The target is a lipocalin-like domain-containing protein from Candidatus Amoebophilus asiaticus.

Target sequence: MLVITFILISCGDPYKVIYGRWQIYKYESAPISALTDEEATGLLGEEFTFSKDYIIIGGIKIEHPSYKFREEKANDYFYINYRMPKEFICIEQEIIKILELGIDKSKLIDYKRGKHRKDNLILYIPRLIFYENELIFYFDGVFFYLKKIK

Starting binder: MIEPEVRVKDLGNGEYEVRALFYSEELGEEYLEAIMKANKDNLEMKISRFEDPEDPLLTYKDDVPLLDDPEETKELLKDKLKRVIERFLEKIK

Folding the sequences together gives this model.
């Protein structure tokens, strides 16, 4: 009697949870930041679109992005990258996911025409924290929180 | 408030060092030095008393965009250093 057990390995797109439209809805400034409250407030409502084939940030479309999740020990990541504990932005998990963005910056020539820092945000965001279905990025001493909209 | 003089040294290979010497009455009329070191992977800035550089009063970490134009990168780094100094001075008031 032969018993054949098939183990189905589901190979989904691990970045499907990232695809969609996201919006900056709040921020948390480090004790010292290079942005003022006025400048950080001015970035609220900015939209990010991530898809398999392109990214849109600040009205700039970058084609053929790459995405890479990696896991990091949260306290180590925060100390190395920010010189602060993970609790500063209320991270309770010991392990966090980091989303790394691979983009071709040679397509960013129009960024030099922007007069506001928001027109150049994509230059500053190589990595985002993926935590509790939100994306969080650090820019000029400020943590910005993205929530997926629809 | 007196704007600090900022000096940038291009170390080659996408590495930069930015320095500013400035003054604070709140810390006993001492000169302070801000030193920022930046490369493609890391930006770290320390503010310390000029006469005690091994005991930083502030360590600031950030990411650095690698711009194709070195002169544009230098101006970005100068601006970032000045802004952090201004916020530091406001904080210690």
């Amino acid at each position: 009697m032969l018993v054949i057990t098939f183990i189905l390995i589901s190979c989904g797109d691990p970045y499907k949870v990232i695809y969609g439209r996201w919006q900056i809805y709040k921020y948390e400034s480090a004790p010292i930041s290079a942005l003022t409250d006025e400048e950080a407030t001015g970035l609220l409502g900015e939209e990010f679109t991530f898809s398999k084939d392109y990214i849109i940030i600040g009205g700039i479309k970058i084609e053929h992005p790459s995405y890479k999740f990696r896991e990091e020990k949260a306290n180590d990541y925060f100390y190395i990258n920010y010189r602060m504990p993970k609790e500063f932005i209320c991270i309770e998990q010991e392990i966090i996911k980091i989303l790394e963005l691979g983009i071709d910056k040679s397509k960013l020539i129009d960024y030099k025409r922007g007069k506001h820092r928001k027109d150049n945000l994509i230059l500053y965001i190589p990595r985002l924290i993926f935590y509790e279905n939100e994306l969080i990025f650090y820019f000029d001493g400020v943590f910005f929180y993205l929530k997926k909209i629809k | 408030m007196i704007e600090p003089e900022v000096r940038v040294k291009d170390l080659g290979n996408g590495e930069y060092e930015v320095r500013a010497l400035f003054y604070s009455e709140e810390l006993g009329e001492e000169y302070l030095e801000a030193i920022m070191k930046a490369n493609k992977d890391n930006l770290e800035m320390k503010i310390s008393r000029f006469e005690d550089p091994e005991d930083p009063l502030l360590t600031y970490k950030d990411d650095v965009p690698l711009l194709d134009d070195p002169e544009e990168t230098k101006e970005l780094l100068k601006d970032k250093l000045k802004r952090v100094i201004e916020r530091f001075l406001e904080k210690i008031k």

Every structure and outcome here reflects how a computational model sees the interface, and none comes from an experiment.

## Step 1: Arg83Phe and Phe88Ala

The binder with Arg83Phe and Phe88Ala is predicted to fall far short of the incumbent, which at this point is the starting design. In the binder's helix, Arg83 forms a salt bridge with target Glu39 and a hydrogen bond to the backbone of target Ala34, while Phe88 only grazes target Ile32. The variant cannot be placed reliably on the target. Phenylalanine can make neither of the arginine's polar bonds, but the two changes cannot be separated here. Both are dropped.

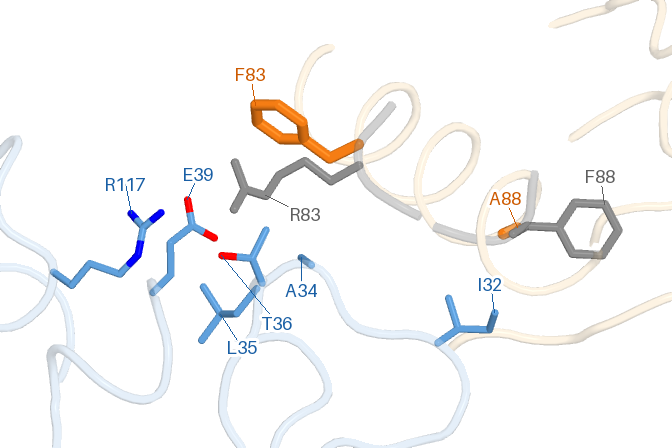
Arg83Phe and Phe88Ala near target Ile32, Ala34 and Glu39, with old side chains in gray, new ones in orange and target residues in blue. These views use one predicted model apiece and draw its polar contacts as dashes; the discussion ignores those that don't recur across predictions.

## Step 2: Lys61Pro and Arg87Phe

The Lys61Pro and Arg87Phe variant is judged strongly detrimental to predicted binding. Lys61, on the binder's fifth strand, lies along target residues 81 to 83, hydrogen-bonds to the backbone of target Ile80, and bonds through its own backbone to target Tyr138. Helix residue Arg87 hydrogen-bonds to target Ser33 and the Leu35 backbone. No dependable complex emerges. Proline suits strands poorly and phenylalanine lacks arginine's hydrogen-bond donors, so either could be responsible. Neither is kept.

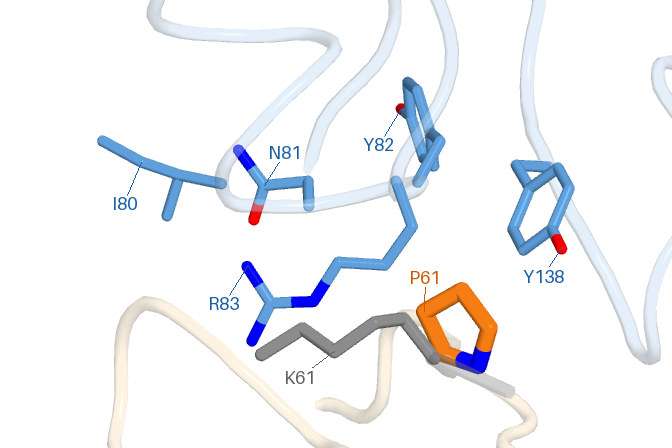
Lys61Pro beside target Ile80, Asn81, Tyr82, Arg83 and Tyr138.

## Step 3: Asp62Val

For Asp62Val, predicted binding is much lower. Binder Asp62, on the fifth strand, sits close to target Asp140, so removing its negative charge might seem helpful. Yet with valine the binder has no trustworthy placement. The old contacts do not explain this, and the aspartate stays.

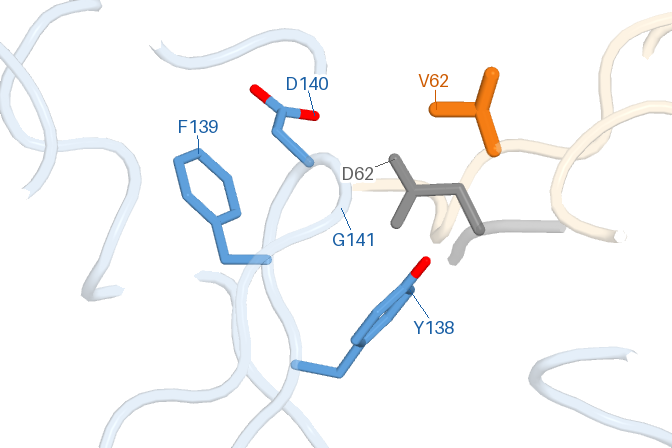
Asp62Val beside target Tyr138, Phe139, Asp140 and Gly141.

## Step 4: Tyr60Leu

The binder with Tyr60Leu is expected to bind far less well than the incumbent. On the same binder strand, Tyr60 rests against target Ser33 and Gly141 and hydrogen-bonds to the Gly141 backbone. The leucine variant settles into no convincing complex. Leucine has neither the flat ring nor the hydroxyl, and one or both probably help seat the binder between these target loops. Tyrosine is retained.

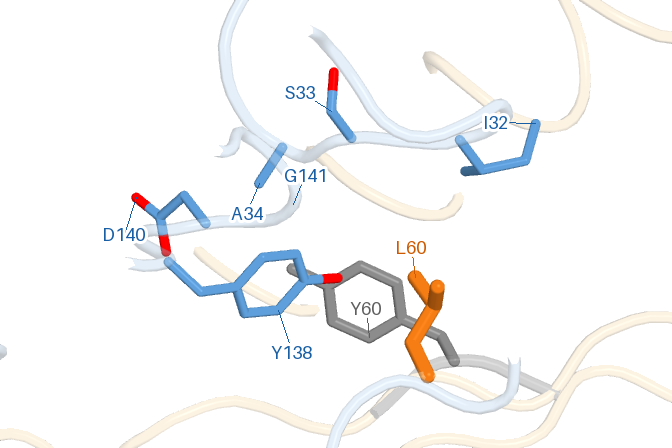
Tyr60Leu near target Ile32, Ser33, Asp140 and Gly141.

## Step 5: Glu72Lys

The Glu72Lys variant comes out as beneficial to predicted binding. Glu72, in the binder's helix, only brushes target Lys112, and the new lysine only brushes target Ile122. The clearer differences lie elsewhere. Binder Asp62 gains a hydrogen bond to the backbone of target Asp140, binder Asp63 meets target Tyr124, and binder Pro65 meets target Leu108, while binder Arg83 stops leaning on target Arg117.

The charge reversal may shift how the binder sits, though the contacts at position 72 do not show how. This variant becomes the incumbent.

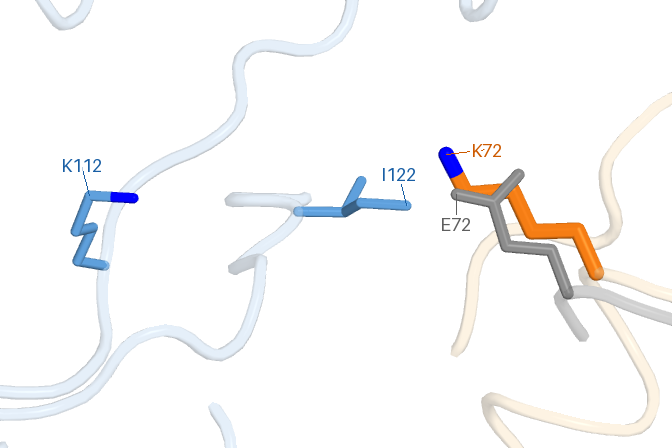
Glu72Lys near target Lys112 and Ile122.

## Step 6: Leu58Ile and Arg87Gly

For Leu58Ile with Arg87Gly, modelled binding is lower. At binder strand position 58, isoleucine touches target Ile32 as leucine does. Gly87, however, gives up the arginine's hydrogen bonds to target Ser33 and Leu35 and hardly reaches the target. The contacts gained in step 5 also disappear. Losing the arginine, and putting flexible glycine in a helix, looks the likelier cause, but neither change is tested alone. Both are discarded.

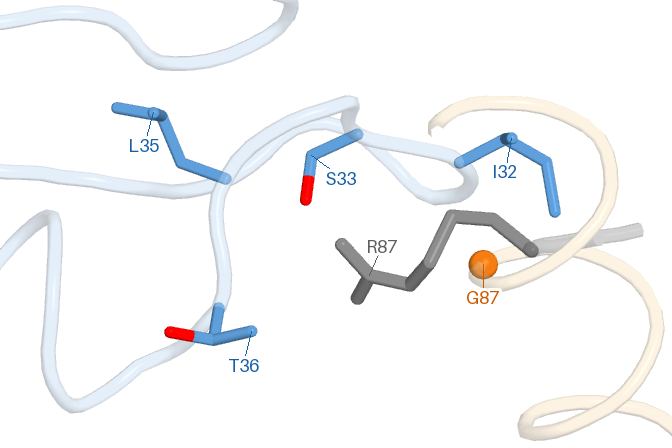
Arg87Gly near target Ile32, Ser33, Leu35 and Thr36.

## Step 7: Leu76Met and Lys91Gly

The binder with Leu76Met and Lys91Gly is predicted to underperform the incumbent by a wide margin. Both positions are in the binder's helix. Leu76 sits against target Ile122, while Lys91 lies on target Ile32 and hydrogen-bonds to the Pro31 backbone. The variant's position on the target is uncertain. Methionine preserves hydrophobic character whereas glycine removes a whole side chain, but the pair leaves the cause open. The incumbent stands.

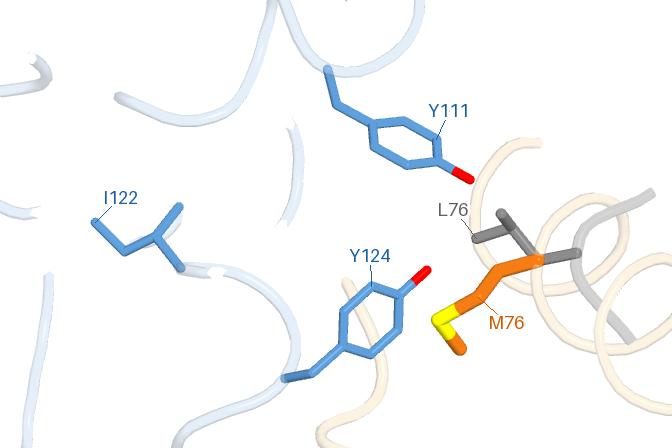
Leu76Met near target Tyr111, Ile122 and Tyr124.

## Step 8: Pro65Tyr and Arg87Tyr

The computed verdict on Pro65Tyr with Arg87Tyr is strongly detrimental. Pro65, in a binder loop, nestles against target Leu108 and Tyr124, and binder Arg87 supplies the hydrogen bonds to target Ser33 and Leu35. No credible arrangement of the two chains is found. Tyrosine could crowd or loosen the loop at position 65, or fail to reproduce arginine's bonding at 87. Neither change goes forward.

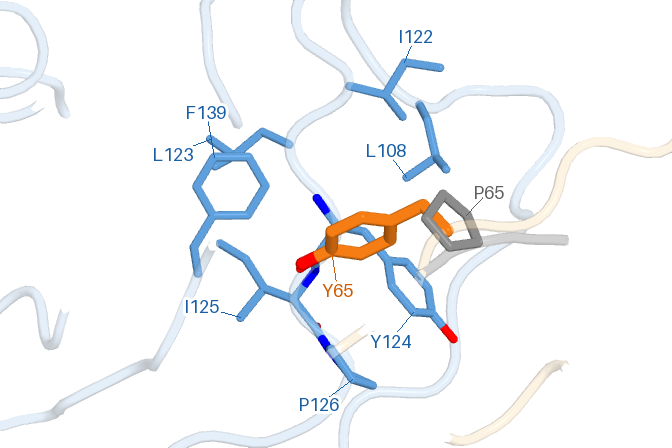
Pro65Tyr, laid onto the earlier design's pose, near target Leu108, Leu123, Tyr124 and Pro126.

## Step 9: Lys91Leu

For Lys91Leu, expected binding is lower. Leucine at this binder helix position keeps the contact with target Ile32 but loses the hydrogen bond to the Pro31 backbone. Binder Leu67 picks up target Leu123, while the contacts gained in step 5 are lost. Lysine appears to do double duty, with its carbon chain covering the isoleucine and its amine bonding to the backbone. A purely hydrophobic side chain does only the first job, and Lys91 stays.

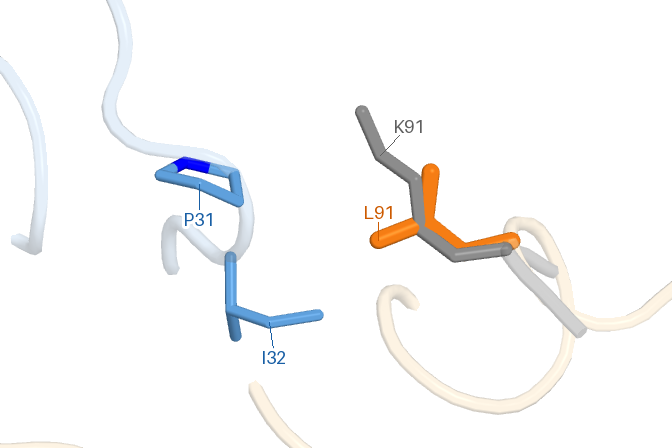
Lys91Leu beside target Pro31 and Ile32.

## Step 10: Glu44Gly and Leu67Met

The binder with Glu44Gly and Leu67Met is modelled as binding much more weakly than the incumbent. Glu44, on the binder's fourth strand, forms a salt bridge with target Arg83, which glycine cannot replace. Binder loop position 67 has no consistent contact as either leucine or methionine. Binder Asp62 also loses its bond to target Asp140, and binder Asp63 comes away from target Tyr124 and Pro126. The missing salt bridge is a plausible cause, though not an isolated one. Both changes are dropped.

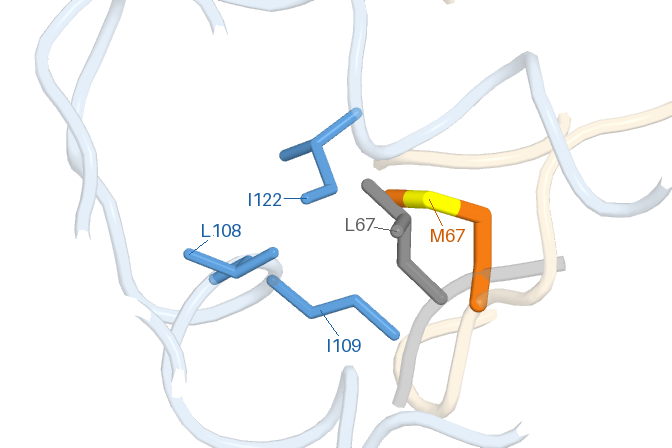
Leu67Met near target Leu108, Ile109 and Ile122.

## Step 11: Asp62His

The Asp62His variant is rated highly detrimental to predicted binding. In the incumbent, binder Asp62 hydrogen-bonds to the backbone of target Asp140 despite their like charges. With histidine, the complex is no longer dependable. Since valine also fares badly, the site may need a compact hydrogen-bond acceptor more than it needs relief from charge repulsion. Asp62 remains.

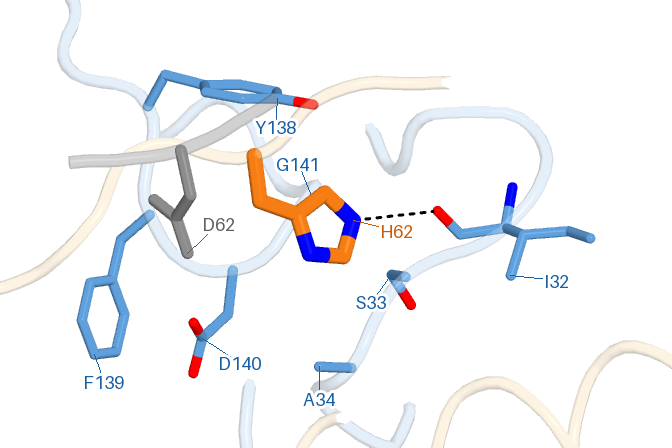
Asp62His near target Tyr138, Phe139, Asp140 and Gly141.

## Step 12: Arg83Phe

For Arg83Phe alone, computed binding is far lower. The variant has no reliable placement, so this change is damaging even without the Phe88Ala of step 1. Binder Arg83 lies near the like-charged target Arg117, but its salt bridge to target Glu39 and hydrogen bond to the Ala34 backbone seem to outweigh that cost. An aromatic ring offers neither, and the change is rejected.

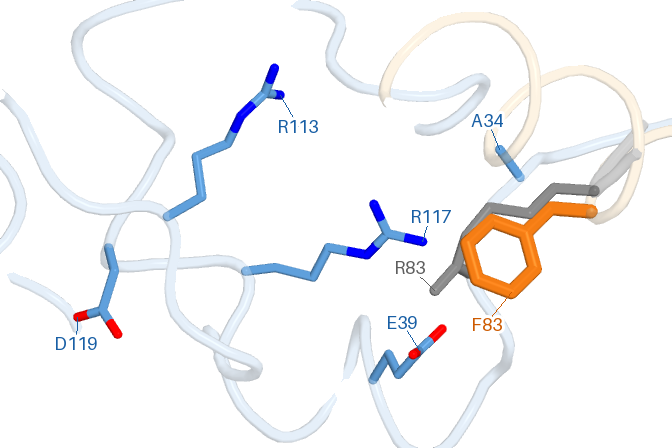
Arg83Phe near target Ala34, Glu39 and Arg117.

## Step 13: Asp62His and Val84Met

The binder with Asp62His and Val84Met is predicted to trail the incumbent badly. Binder Asp62 provides the bond to the backbone of target Asp140, while Val84, in the binder's helix, only skims target Ile32 and Ala34. The variant's binding mode is unresolved. Asp62His alone already has this effect, so methionine offers no rescue and its own contribution is unknown. Neither is carried forward.

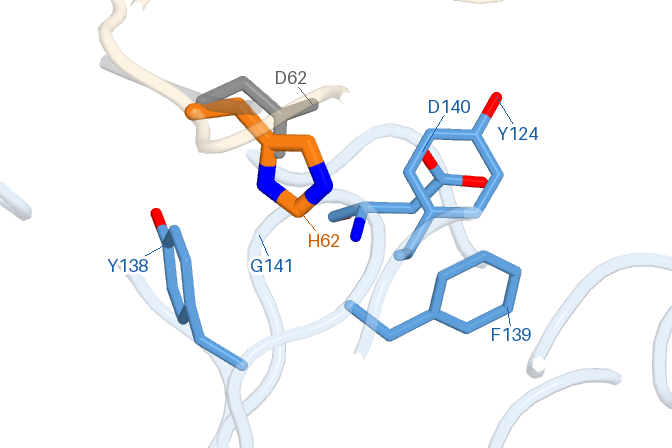
Asp62His near target Tyr124, Tyr138, Asp140 and Gly141.

## Step 14: Arg83Gln

The modelled verdict on Arg83Gln is severely detrimental. Glutamine can donate hydrogen bonds, but it is shorter than the binder's arginine and cannot form a salt bridge with target Glu39. Again no convincing complex forms. Taken with the phenylalanine result, this suggests that the position needs positive charge, reach or both, and that polarity alone is insufficient. Arginine is kept.

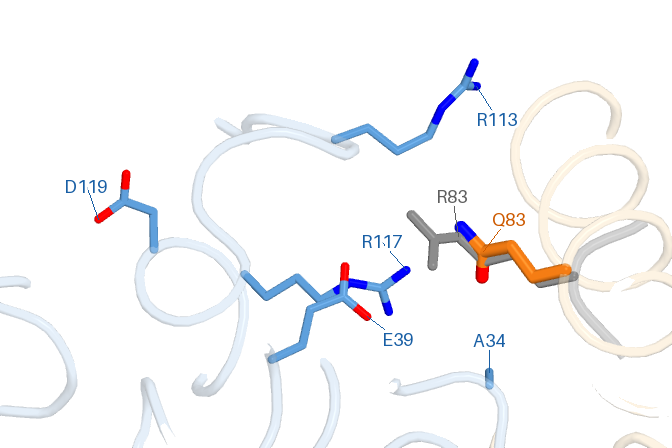
Arg83Gln near target Ala34, Glu39 and Arg117.

## Step 15: Leu21Gly and Asp63Asn

For Leu21Gly with Asp63Asn, predicted binding is higher. Position 21, on the binder's second strand, makes no lasting target contact before or after. In the binder loop, Asn63 gives up the aspartate's salt bridge with target Arg127, keeps its contact with target Tyr124 and Pro126, and adds hydrogen bonds to the backbones of target Tyr124 and Tyr138.

Nearby, binder Leu66 forms a backbone-to-backbone hydrogen bond with target Leu123 and settles against Leu123 and Pro126. Binder Pro65 lets go of target Leu108, and binder Leu76 of target Ile122.

Asparagine's amide can donate as well as accept hydrogen bonds, which may draw the loop onto the target backbone. A contribution from Leu21Gly cannot be excluded, and both changes enter the new incumbent.

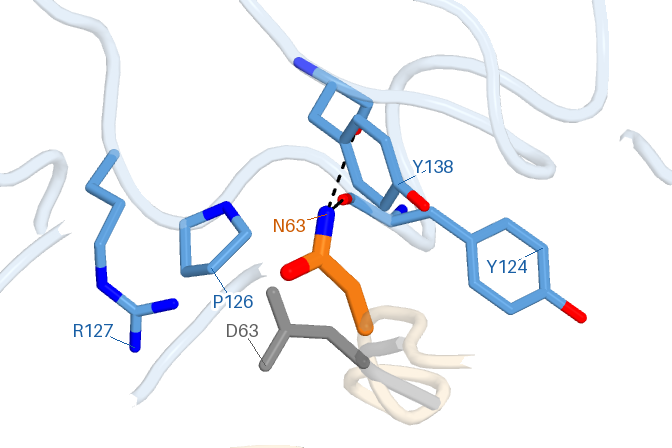
Asp63Asn beside target Tyr124, Pro126, Arg127 and Tyr138.

## Step 16: Lys61Val

The binder with Lys61Val is expected to underperform the incumbent. Valine suits a strand, and it keeps the backbone hydrogen bond to target Tyr138 and a contact with target Arg83. It loses the lysine's bond to target Ile80 and its contacts with Asn81 and Tyr82. Binder Asn63 also loses its hydrogen bond to target Tyr124, and binder Leu66 parts from target Leu123, although binder Pro65 now touches that residue. Lysine's length and amine appear worth the like charge next to target Arg83, so it stays.

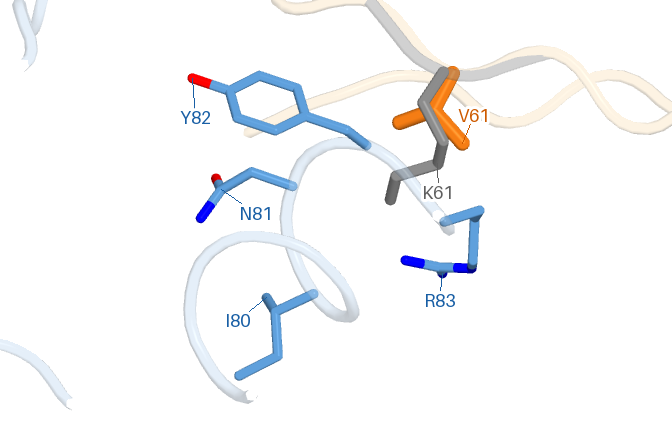
Lys61Val beside target Ile80, Asn81, Tyr82 and Arg83.

## What the predictions favor

The best design is the step 15 incumbent, carrying Leu21Gly, Asp63Asn and Glu72Lys. Its interface is modelled with confidence, and it is predicted to bind far better than the starting design.

Final binder: MIEPEVRVKDLGNGEYEVRAGFYSEELGEEYLEAIMKANKDNLEMKISRFEDPEDPLLTYKDNVPLLDDPEKTKELLKDKLKRVIERFLEKIK

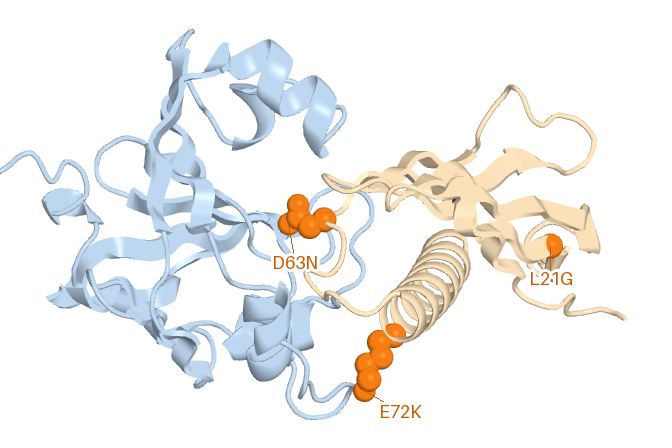
The final complex, with the target in pale blue, the binder in pale orange and the side chains that differ from the start as orange spheres.

On the binder's helix, the predictions favor long, positively charged side chains: Arg83 for target Glu39 and Ala34, Lys91 for target Pro31 and Ile32, and probably Arg87 for target Ser33 and Leu35, though it is never changed alone. Lys72 is preferred to glutamate for reasons that remain unclear.

On the fifth strand, they favor an aromatic Tyr60, which finally rests on target Ile32, a long Lys61 reaching target Ile80, and a compact Asp62 bonding to the backbone of target Asp140. In the following loop, Asn63 and Leu66 engage the target backbone around Leu123, Tyr124 and Tyr138, and hydrophobic Leu67 lies against target Leu108, Tyr111 and Leu123. Salt bridges from binder Glu44, Asp79 and Lys80 to target Arg83, Arg113 and Asp140, respectively, also feature, but none is tested in isolation.

The predictions argue against trading side chains that bond to the target backbone for hydrophobic ones, and against removing a charge merely because a like charge lies nearby. Much of this site appears to reward polar groups that reach its exposed backbone.